# Reshaping a minibinder for a Lactococcus HTH rpiR-type protein

A tryptophan is the only aromatic residue in this mostly helical site, which mixes leucines and valines with threonines and glutamates. It belongs to our target, an HTH rpiR-type domain-containing protein from Lactococcus.

Target sequence: MNHLTSVEIYIWNYLEENKTKVIQMTVAQIAESAHVSPSSIIRTLKKKNFSGFSEYKNTAKIKMNTNKWIHGLSESANQVVSETIEELLRTVRLLESENLS

The starting minibinder has 94 residues: SRAAIRAQARPDAIAMGGRNGLSFEQNVELFEAKLMLRNNIAGISREMRKPAAEYRAAKGDKKKQKKLRDYWNFLHSLRQQVQPMLAFVIRALQ

Computed backbone of the complex, before any changes:
């Protein structure tokens, strides 16, 4: 899974260039907007080591919310924020990849 | 400490005894997530007190107050992301 096709490279670039937009969309809406199939989006994300679109979306939301503050935090705040992000990402992976319920 | 918090997950999973239909290891993972997310919420809440107090003390300095409000809102937004995740974990344990 370390090789992307031309379509998959296009999809990955589309997602990354349109992050603020796509985190508010479904896979079907993105597929329509990017003129690709929903399955090709999911395949691209799995090749990028995401379990699916929900993990990609949640990760992107977390990173966008924290990026502004990374360099301005006190040491205690930085530790709390960093630990929280770590646990959020771990929990997303737990709930999605294990299908825990 | 975080290690002590995580260590409680295995006793909690033992006490659950498989009553929710999940495996022991699934319950350990969920209890660990529950305990750690609660700790994260408490930590964020503690960190939010300082910028709130500094905001009140900075009356008349609009630039400083804006920075403190934006920082407080960032911490609040992060806490708002943790709360529904914790709720989902708690529901998965039932």
């Amino acid at each position: 899974m370390n090789h992307l096709t031309s379509v998959e490279i296009y999809i990955w670039n589309y997602l990354e260039e349109n992050k603020t937009k796509v985190i508010q969309m479904t896979v079907a809406q993105i597929a329509e907007s990017a003129h690709v199939s929903p399955s090709s989006i999911i395949r691209t994300l799995k090749k990028k080591n995401f379990s699916g679109f929900s993990e990609y979306k949640n990760t992107a939301k977390i990173k966008m919310n924290t990026n502004k503050w990374i360099h301005g935090l006190s040491e205690s705040a930085n530790q709390v924020v960093s630990e929280t992000i770590e646990e959020l990402l771990r929990t997303v992976r737990l709930l999605e990849s294990e299908n825990l319920s | 400490s975080r290690a002590a918090i995580r260590a409680q997950a295995r006793p909690d999973a033992i006490a659950m005894g498989g009553r929710n239909g999940l495996s022991f290891e699934q319950n350990v993972e969920l209890f660990e997530a529950k305990l750690m997310l609660r700790n994260n919420i408490a930590g964020i809440s503690r960190e939010m007190r300082k910028p709130a107090a500094e905001y009140r003390a900075a009356k008349g300095d609009k630039k400083k107050q804006k920075k403190l409000r934006d920082y407080w809102n960032f911490l609040h937004s992060l806490r708002q992301q943790v709360q529904p995740m914790l709720a989902f974990v708690i529901r998965a344990l039932q």

Nothing here is measured in a lab: structures and binding outcomes alike are computed predictions. Each variant makes its swaps in the parent sequence, meaning the best binder design so far.

## 1. L to Q at position 78

When L to Q at position 78 is modeled, the complex is strongly destabilized. In the parent sequence, this third-helix leucine rests against target V81 and T84. Glutamine yields no reliable binding pose, plausibly because its amide is costly to bury in a greasy spot.

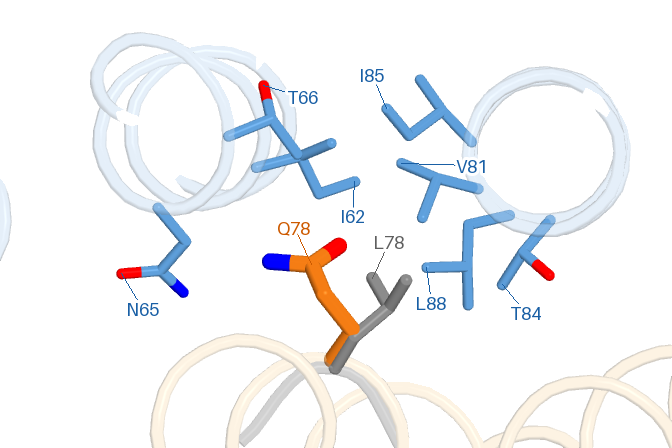
L to Q at position 78, overlaid on the parent pose, with the old side chain gray, the new one orange and target residues, including V81 and T84, blue. Throughout, dashed lines are the polar contacts of just the one model drawn; a bond that most other predictions lack is treated as absent in the text.

## 2. R to K at position 2

Against the target, R to K at position 2 is predicted to perform on par with the parent sequence. The first-helix arginine forms salt bridges with target E83, E86 and E87, but sits near the like-charged target R90. Lysine keeps only the E86 bridge and avoids R90, so loss and relief may cancel. Arginine stays.

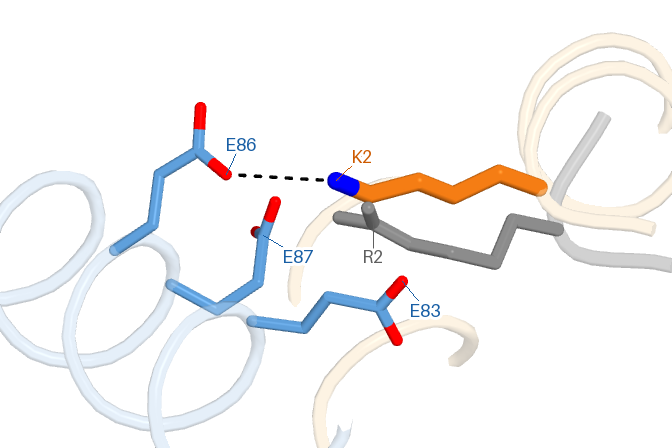
R to K at position 2, with target E83, E86 and E87.

## 3. L to S at position 78, F to I at position 88

This pair of third-helix swaps makes a far weaker predicted binder, with no dependable pose. Binder F88 only grazes target L95, whereas L78 sits against target V81 and T84. Small, polar serine is the likelier culprit, though neither swap is tested alone.

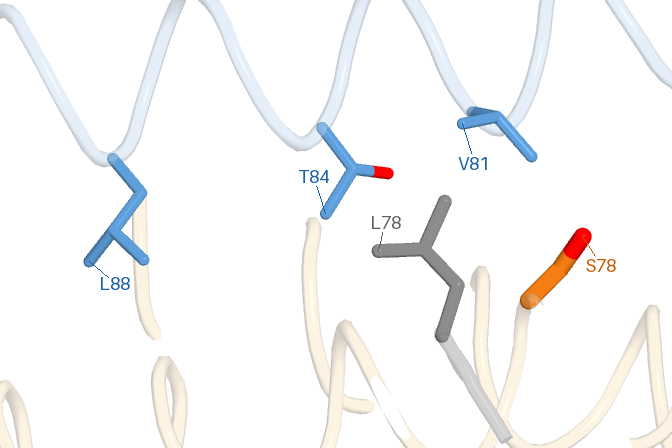
L to S at position 78, with target V81, T84 and L88.

## 4. R to F at position 2, D to W at position 70

The variant with both aromatic swaps shows essentially unchanged predicted binding and is not kept. Binder F2 still touches target E83 but cannot form salt bridges. In the third helix, W70 meets target W69 as aspartate does, while binder Y71 loses that contact. Together, the new rings bring no net gain.

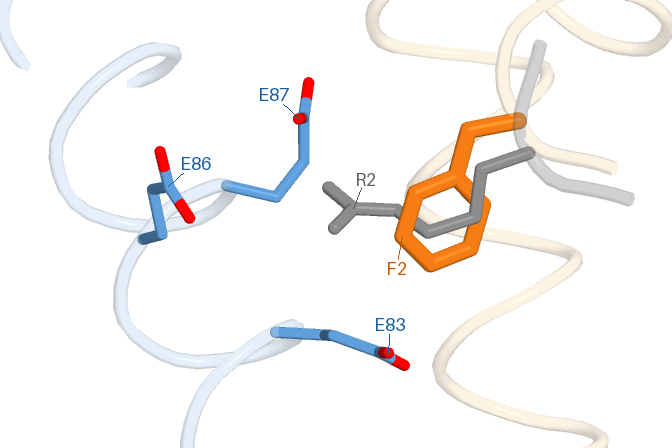
R to F at position 2, with target E83, E86 and E87.

## 5. F to Y at position 88

When F to Y at position 88 is modeled, the complex is about as stable as before. Either ring merely brushes target L95, so the added hydroxyl seems to have little to do. Binder R2 loses its salt bridge to target E86 without evident cost. Phenylalanine stays.

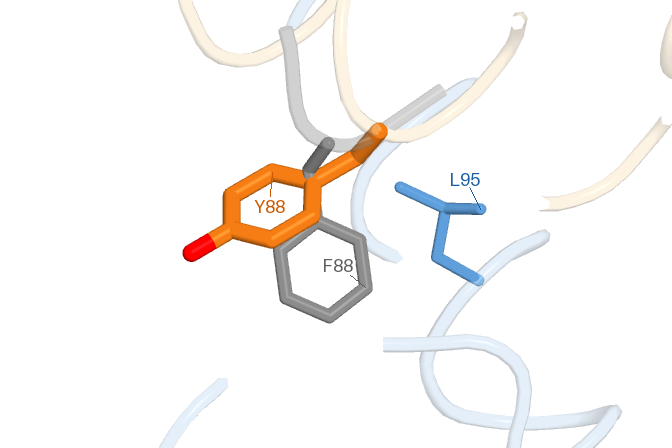
F to Y at position 88, with target L95.

## 6. G to F at position 43, L to S at position 78

This double variant is predicted to perform far worse than the parent sequence. Binder G43, in the second helix, lies just within reach of target V80, where a ring might crowd the interface. There is no trustworthy pose to check, but serine at 78 is again a suspect.

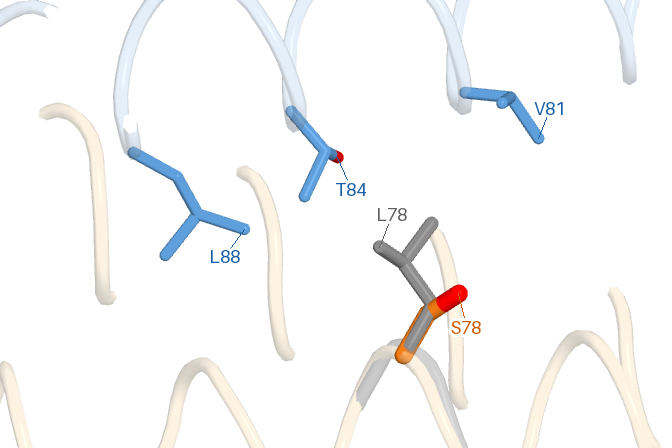
L to S at position 78, overlaid on the parent pose, with target V81, T84 and L88.

## 7. R to S at position 6, M to R at position 85

These swaps give a binder predicted to be about as effective as the parent sequence, which stays. In the first helix, S6 gives up a salt bridge to target E87 but removes a positive charge near target R90.

In the third helix, R85 keeps methionine's contacts with target L88 and T91, trades target V92 for L95, and hydrogen bonds to T91 and the L88 backbone. Those bonds may offset the losses, which include binder R2's link to target E86 and binder E29's to target L94.

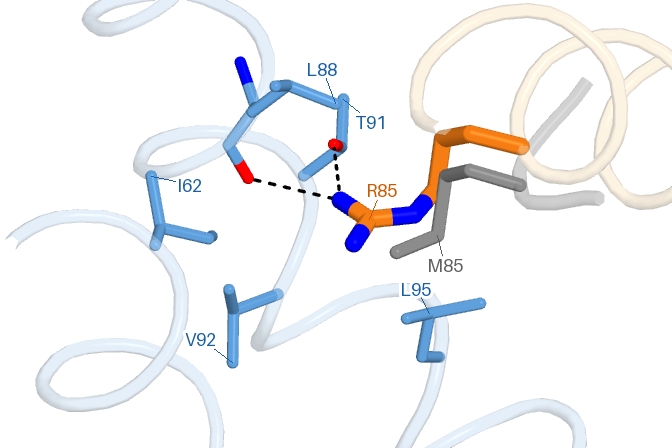
M to R at position 85, with target L88, T91, V92 and L95.

## 8. M to Y at position 36

The variant with M to Y at position 36 shows better predicted binding and becomes the parent sequence. Both side chains lie against target E87 from the second helix, but a broad, rigid ring may cover the glutamate's carbon stem better. Binder L22 also gains contact with target L100.

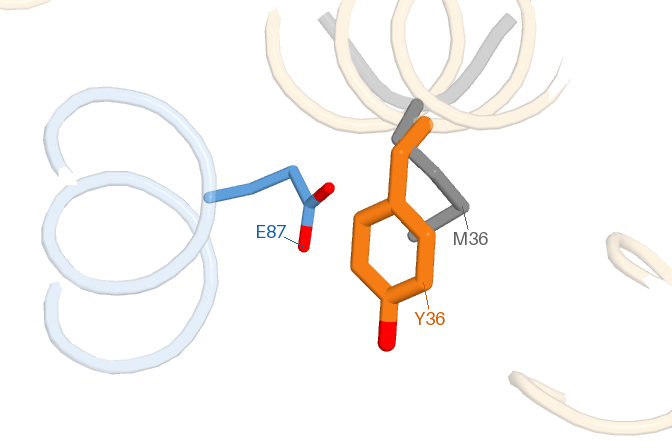
M to Y at position 36, with target E87.

## 9. Y to N at position 36, Q to Y at position 81

When these swaps are modeled together, the complex is strongly destabilized. Binder N36 keeps contact with target E87 and adds a hydrogen bond to it. In the third helix, Q81 skims target I62, N65 and L88, while Y81 presses against target N58 and I62. Losing the ring at 36 or adding bulk at 81 could outweigh these new contacts.

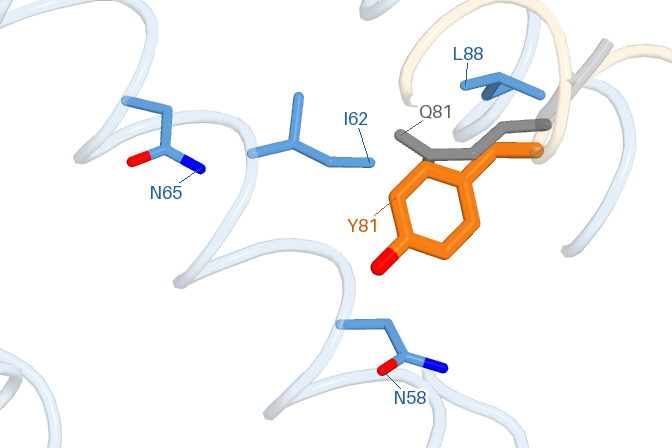
Q to Y at position 81, with target N58, I62, N65 and L88.

## 10. A to S at position 33, F to K at position 88

Against the target, this pair is predicted to perform worse than the parent sequence. Second-helix S33 gains a hydrogen bond to target T91, while binder L37 loses touch with that threonine. In the current parent sequence, F88 nestles against target L95, L100 and S101, but lysine reaches only L95. The lost nonpolar contact may matter more than the new bond.

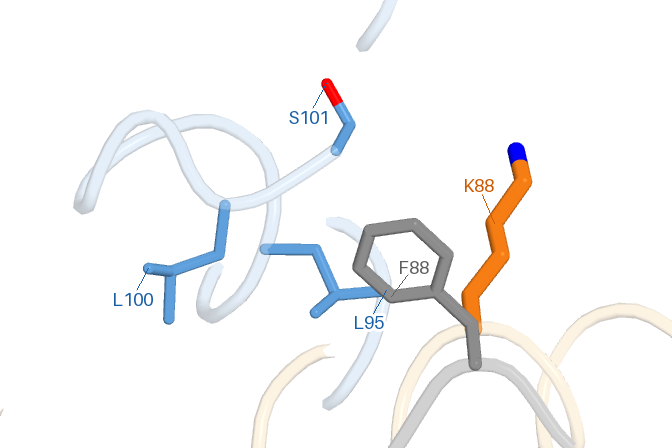
F to K at position 88, with target L95, L100 and S101.

## 11. L to H at position 37, A to L at position 92

Together these swaps make a stronger predicted binder, and both carry forward. Second-helix L37 leans on target E87 and T91. Histidine keeps E87, adds target L88 and hydrogen bonds to T91, which suits this partly polar patch.

In the third helix, L92 just reaches target L95 and L100, where alanine makes no lasting contact. Either swap could supply the gain, which comes despite binder L30 leaving target L100 and binder F74 leaving target N65.

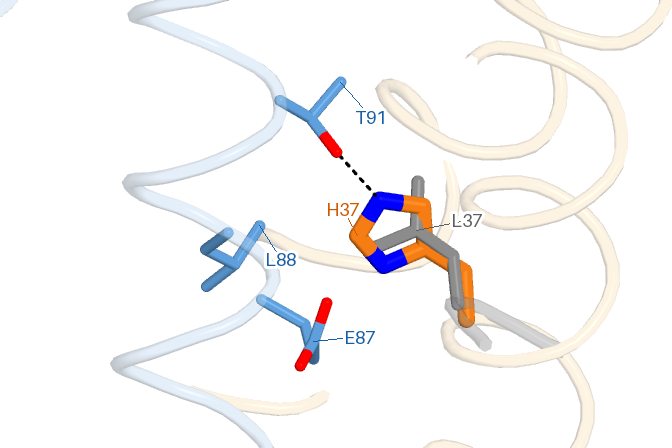
L to H at position 37, with target E87, L88 and T91.

## 12. E to N at position 29, Q to E at position 81

This double variant shows better computed binding and becomes the parent sequence. Second-helix N29 still touches target L94 but gives up glutamate's salt bridge to target R90. Binder E81 makes glancing contact with target K61, a potentially helpful opposite charge.

Elsewhere, binder Y36 and N40 settle against target E83 and binder R2 against R90, while binder L22 leaves target L100. The benefit may lie in this wider adjustment, and neither swap can claim it alone.

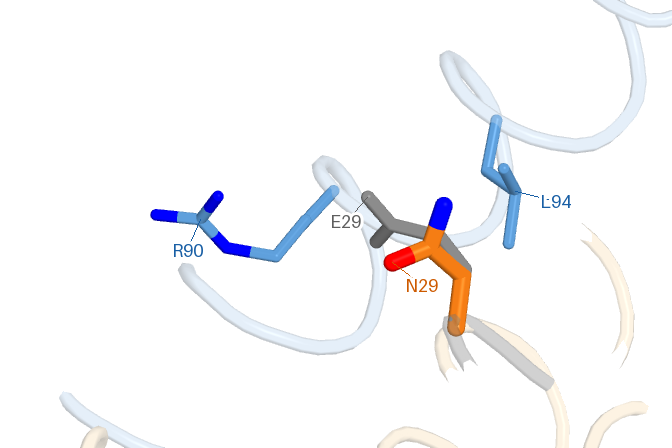
E to N at position 29, with target R90 and L94.

## 13. E to A at position 47

When E to A at position 47 is modeled, the complex is greatly destabilized. This second-helix glutamate hydrogen bonds to target S76 and lies along target A77 and V80. Alanine scarcely reaches V80, and binder Y36 and N40 lose target E83. The long polar side chain appears to anchor this end of the helix.

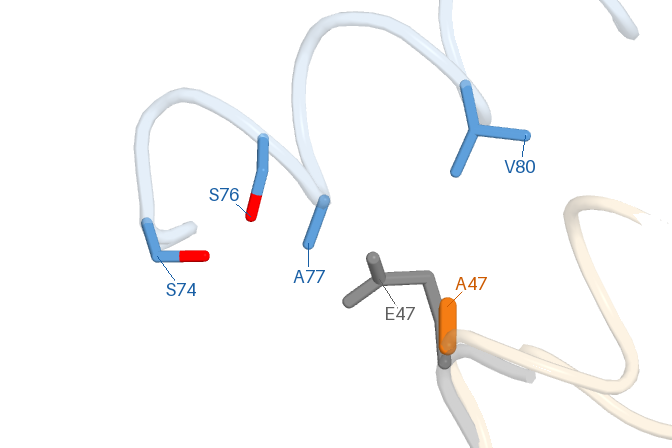
E to A at position 47, with target S76, A77 and V80.

## 14. Y to I at position 71

The variant with Y to I at position 71 is expected to perform worse than the parent sequence. Both third-helix residues touch target W69 and L73, but branched isoleucine may match the tryptophan less well than a flat ring does. Binder Y36 and N40 also lose target E83, and a new hydrogen bond from binder E47 to the target A77 backbone does not compensate.

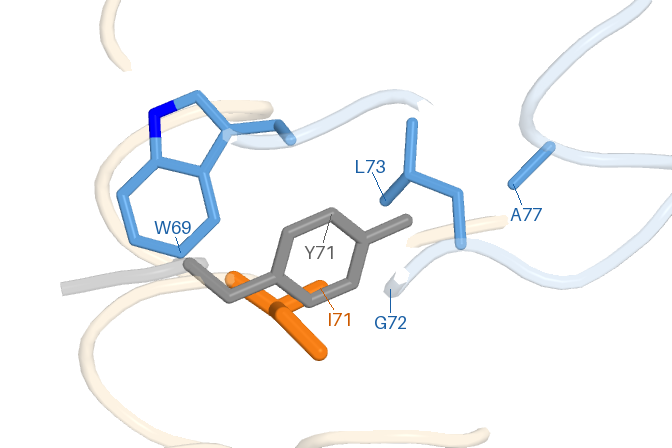
Y to I at position 71, with target W69, L73 and A77.

## 15. P to A at position 51, Y to I at position 71

Compared with the parent sequence, this combination is a far weaker predicted binder. Binder I71 now touches target L73 but not W69, and contacts with target E83, E86 and L94 thin out.

The drop exceeds that for isoleucine alone, implicating position 51 in this pairing. Neither proline nor alanine there has a lasting target contact to explain it, though proline might shape the second helix.

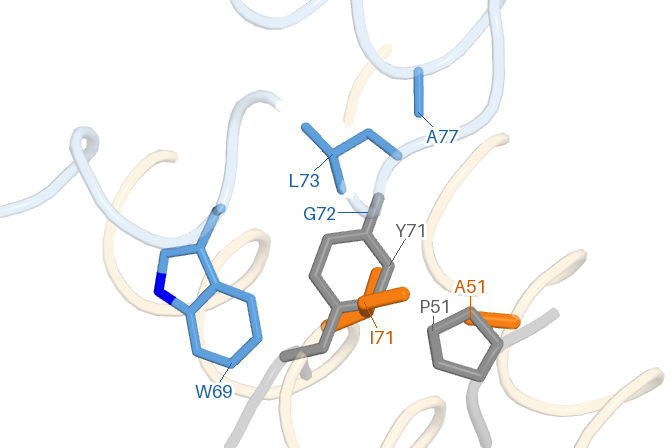
Y to I at position 71 and P to A at position 51, with target W69, L73 and A77.

## 16. Q to Y at position 26

The variant with Q to Y at position 26 shows poorer predicted binding. Second-helix Q26 hydrogen bonds to target E98. Tyrosine bonds to the target L94 backbone instead and touches target L94, E98 and L100. However, binder R2 loses its close fit against target R90, and binder Y36 and N40 lose target E83. The bigger side chain may buy local contact at the expense of the overall fit.

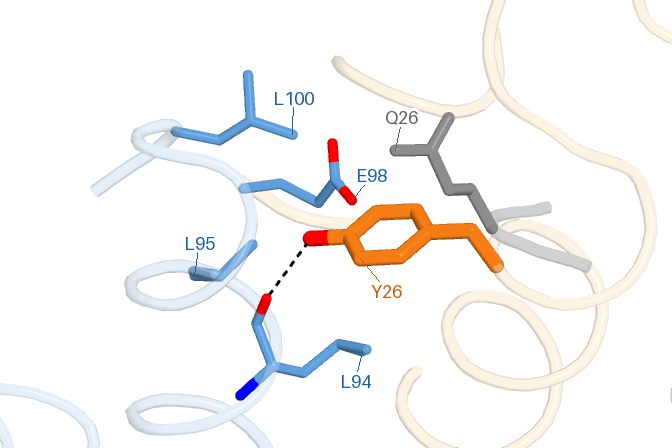
Q to Y at position 26, with target L94, E98 and L100.

## What this target wants from a binder

The best design is variant 12, predicted to bind far better than the start, with a confidently modeled interface. It carries N29, Y36, H37, E81 and L92.

Final sequence: SRAAIRAQARPDAIAMGGRNGLSFEQNVNLFEAKLYHRNNIAGISREMRKPAAEYRAAKGDKKKQKKLRDYWNFLHSLRQEVQPMLAFVIRLLQ

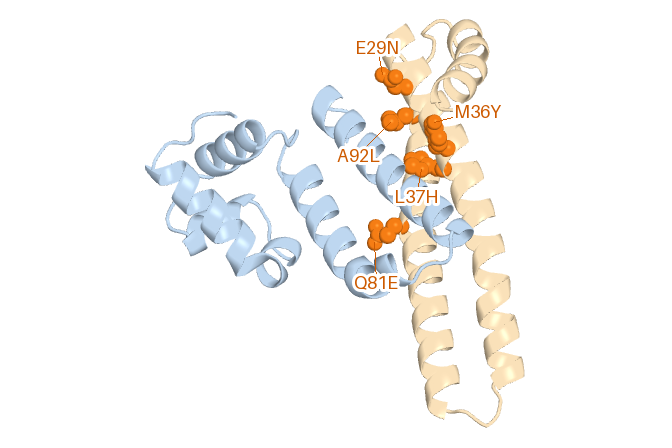
The final complex, with the target pale blue, the binder pale orange and side chains that differ from the start as orange spheres.

The predictions favor a largely nonpolar face on the binder's third helix: leucine at 78 against target V81 and T84, an aromatic ring at 71 beside target W69, and phenylalanine at 88 near target L95 and L100. Binder F74 and V82 complete this face but are never varied.

On the second helix, they favor side chains that combine close fit with polarity: tyrosine at 36 over target E83 and E87, glutamate at 47 for target S76, and glutamine at 26 for target E98. Histidine at 37 appears to suit target T91, though it is only tested alongside another swap. Binder positions 2, 6, 70 and 85 look more tolerant.

The predictions argue against polar residues at 78, trimming 47 to alanine, replacing the ring at 71 with isoleucine, and enlarging 26 to tyrosine. They favor a good fit along the whole interface over any single added hydrogen bond.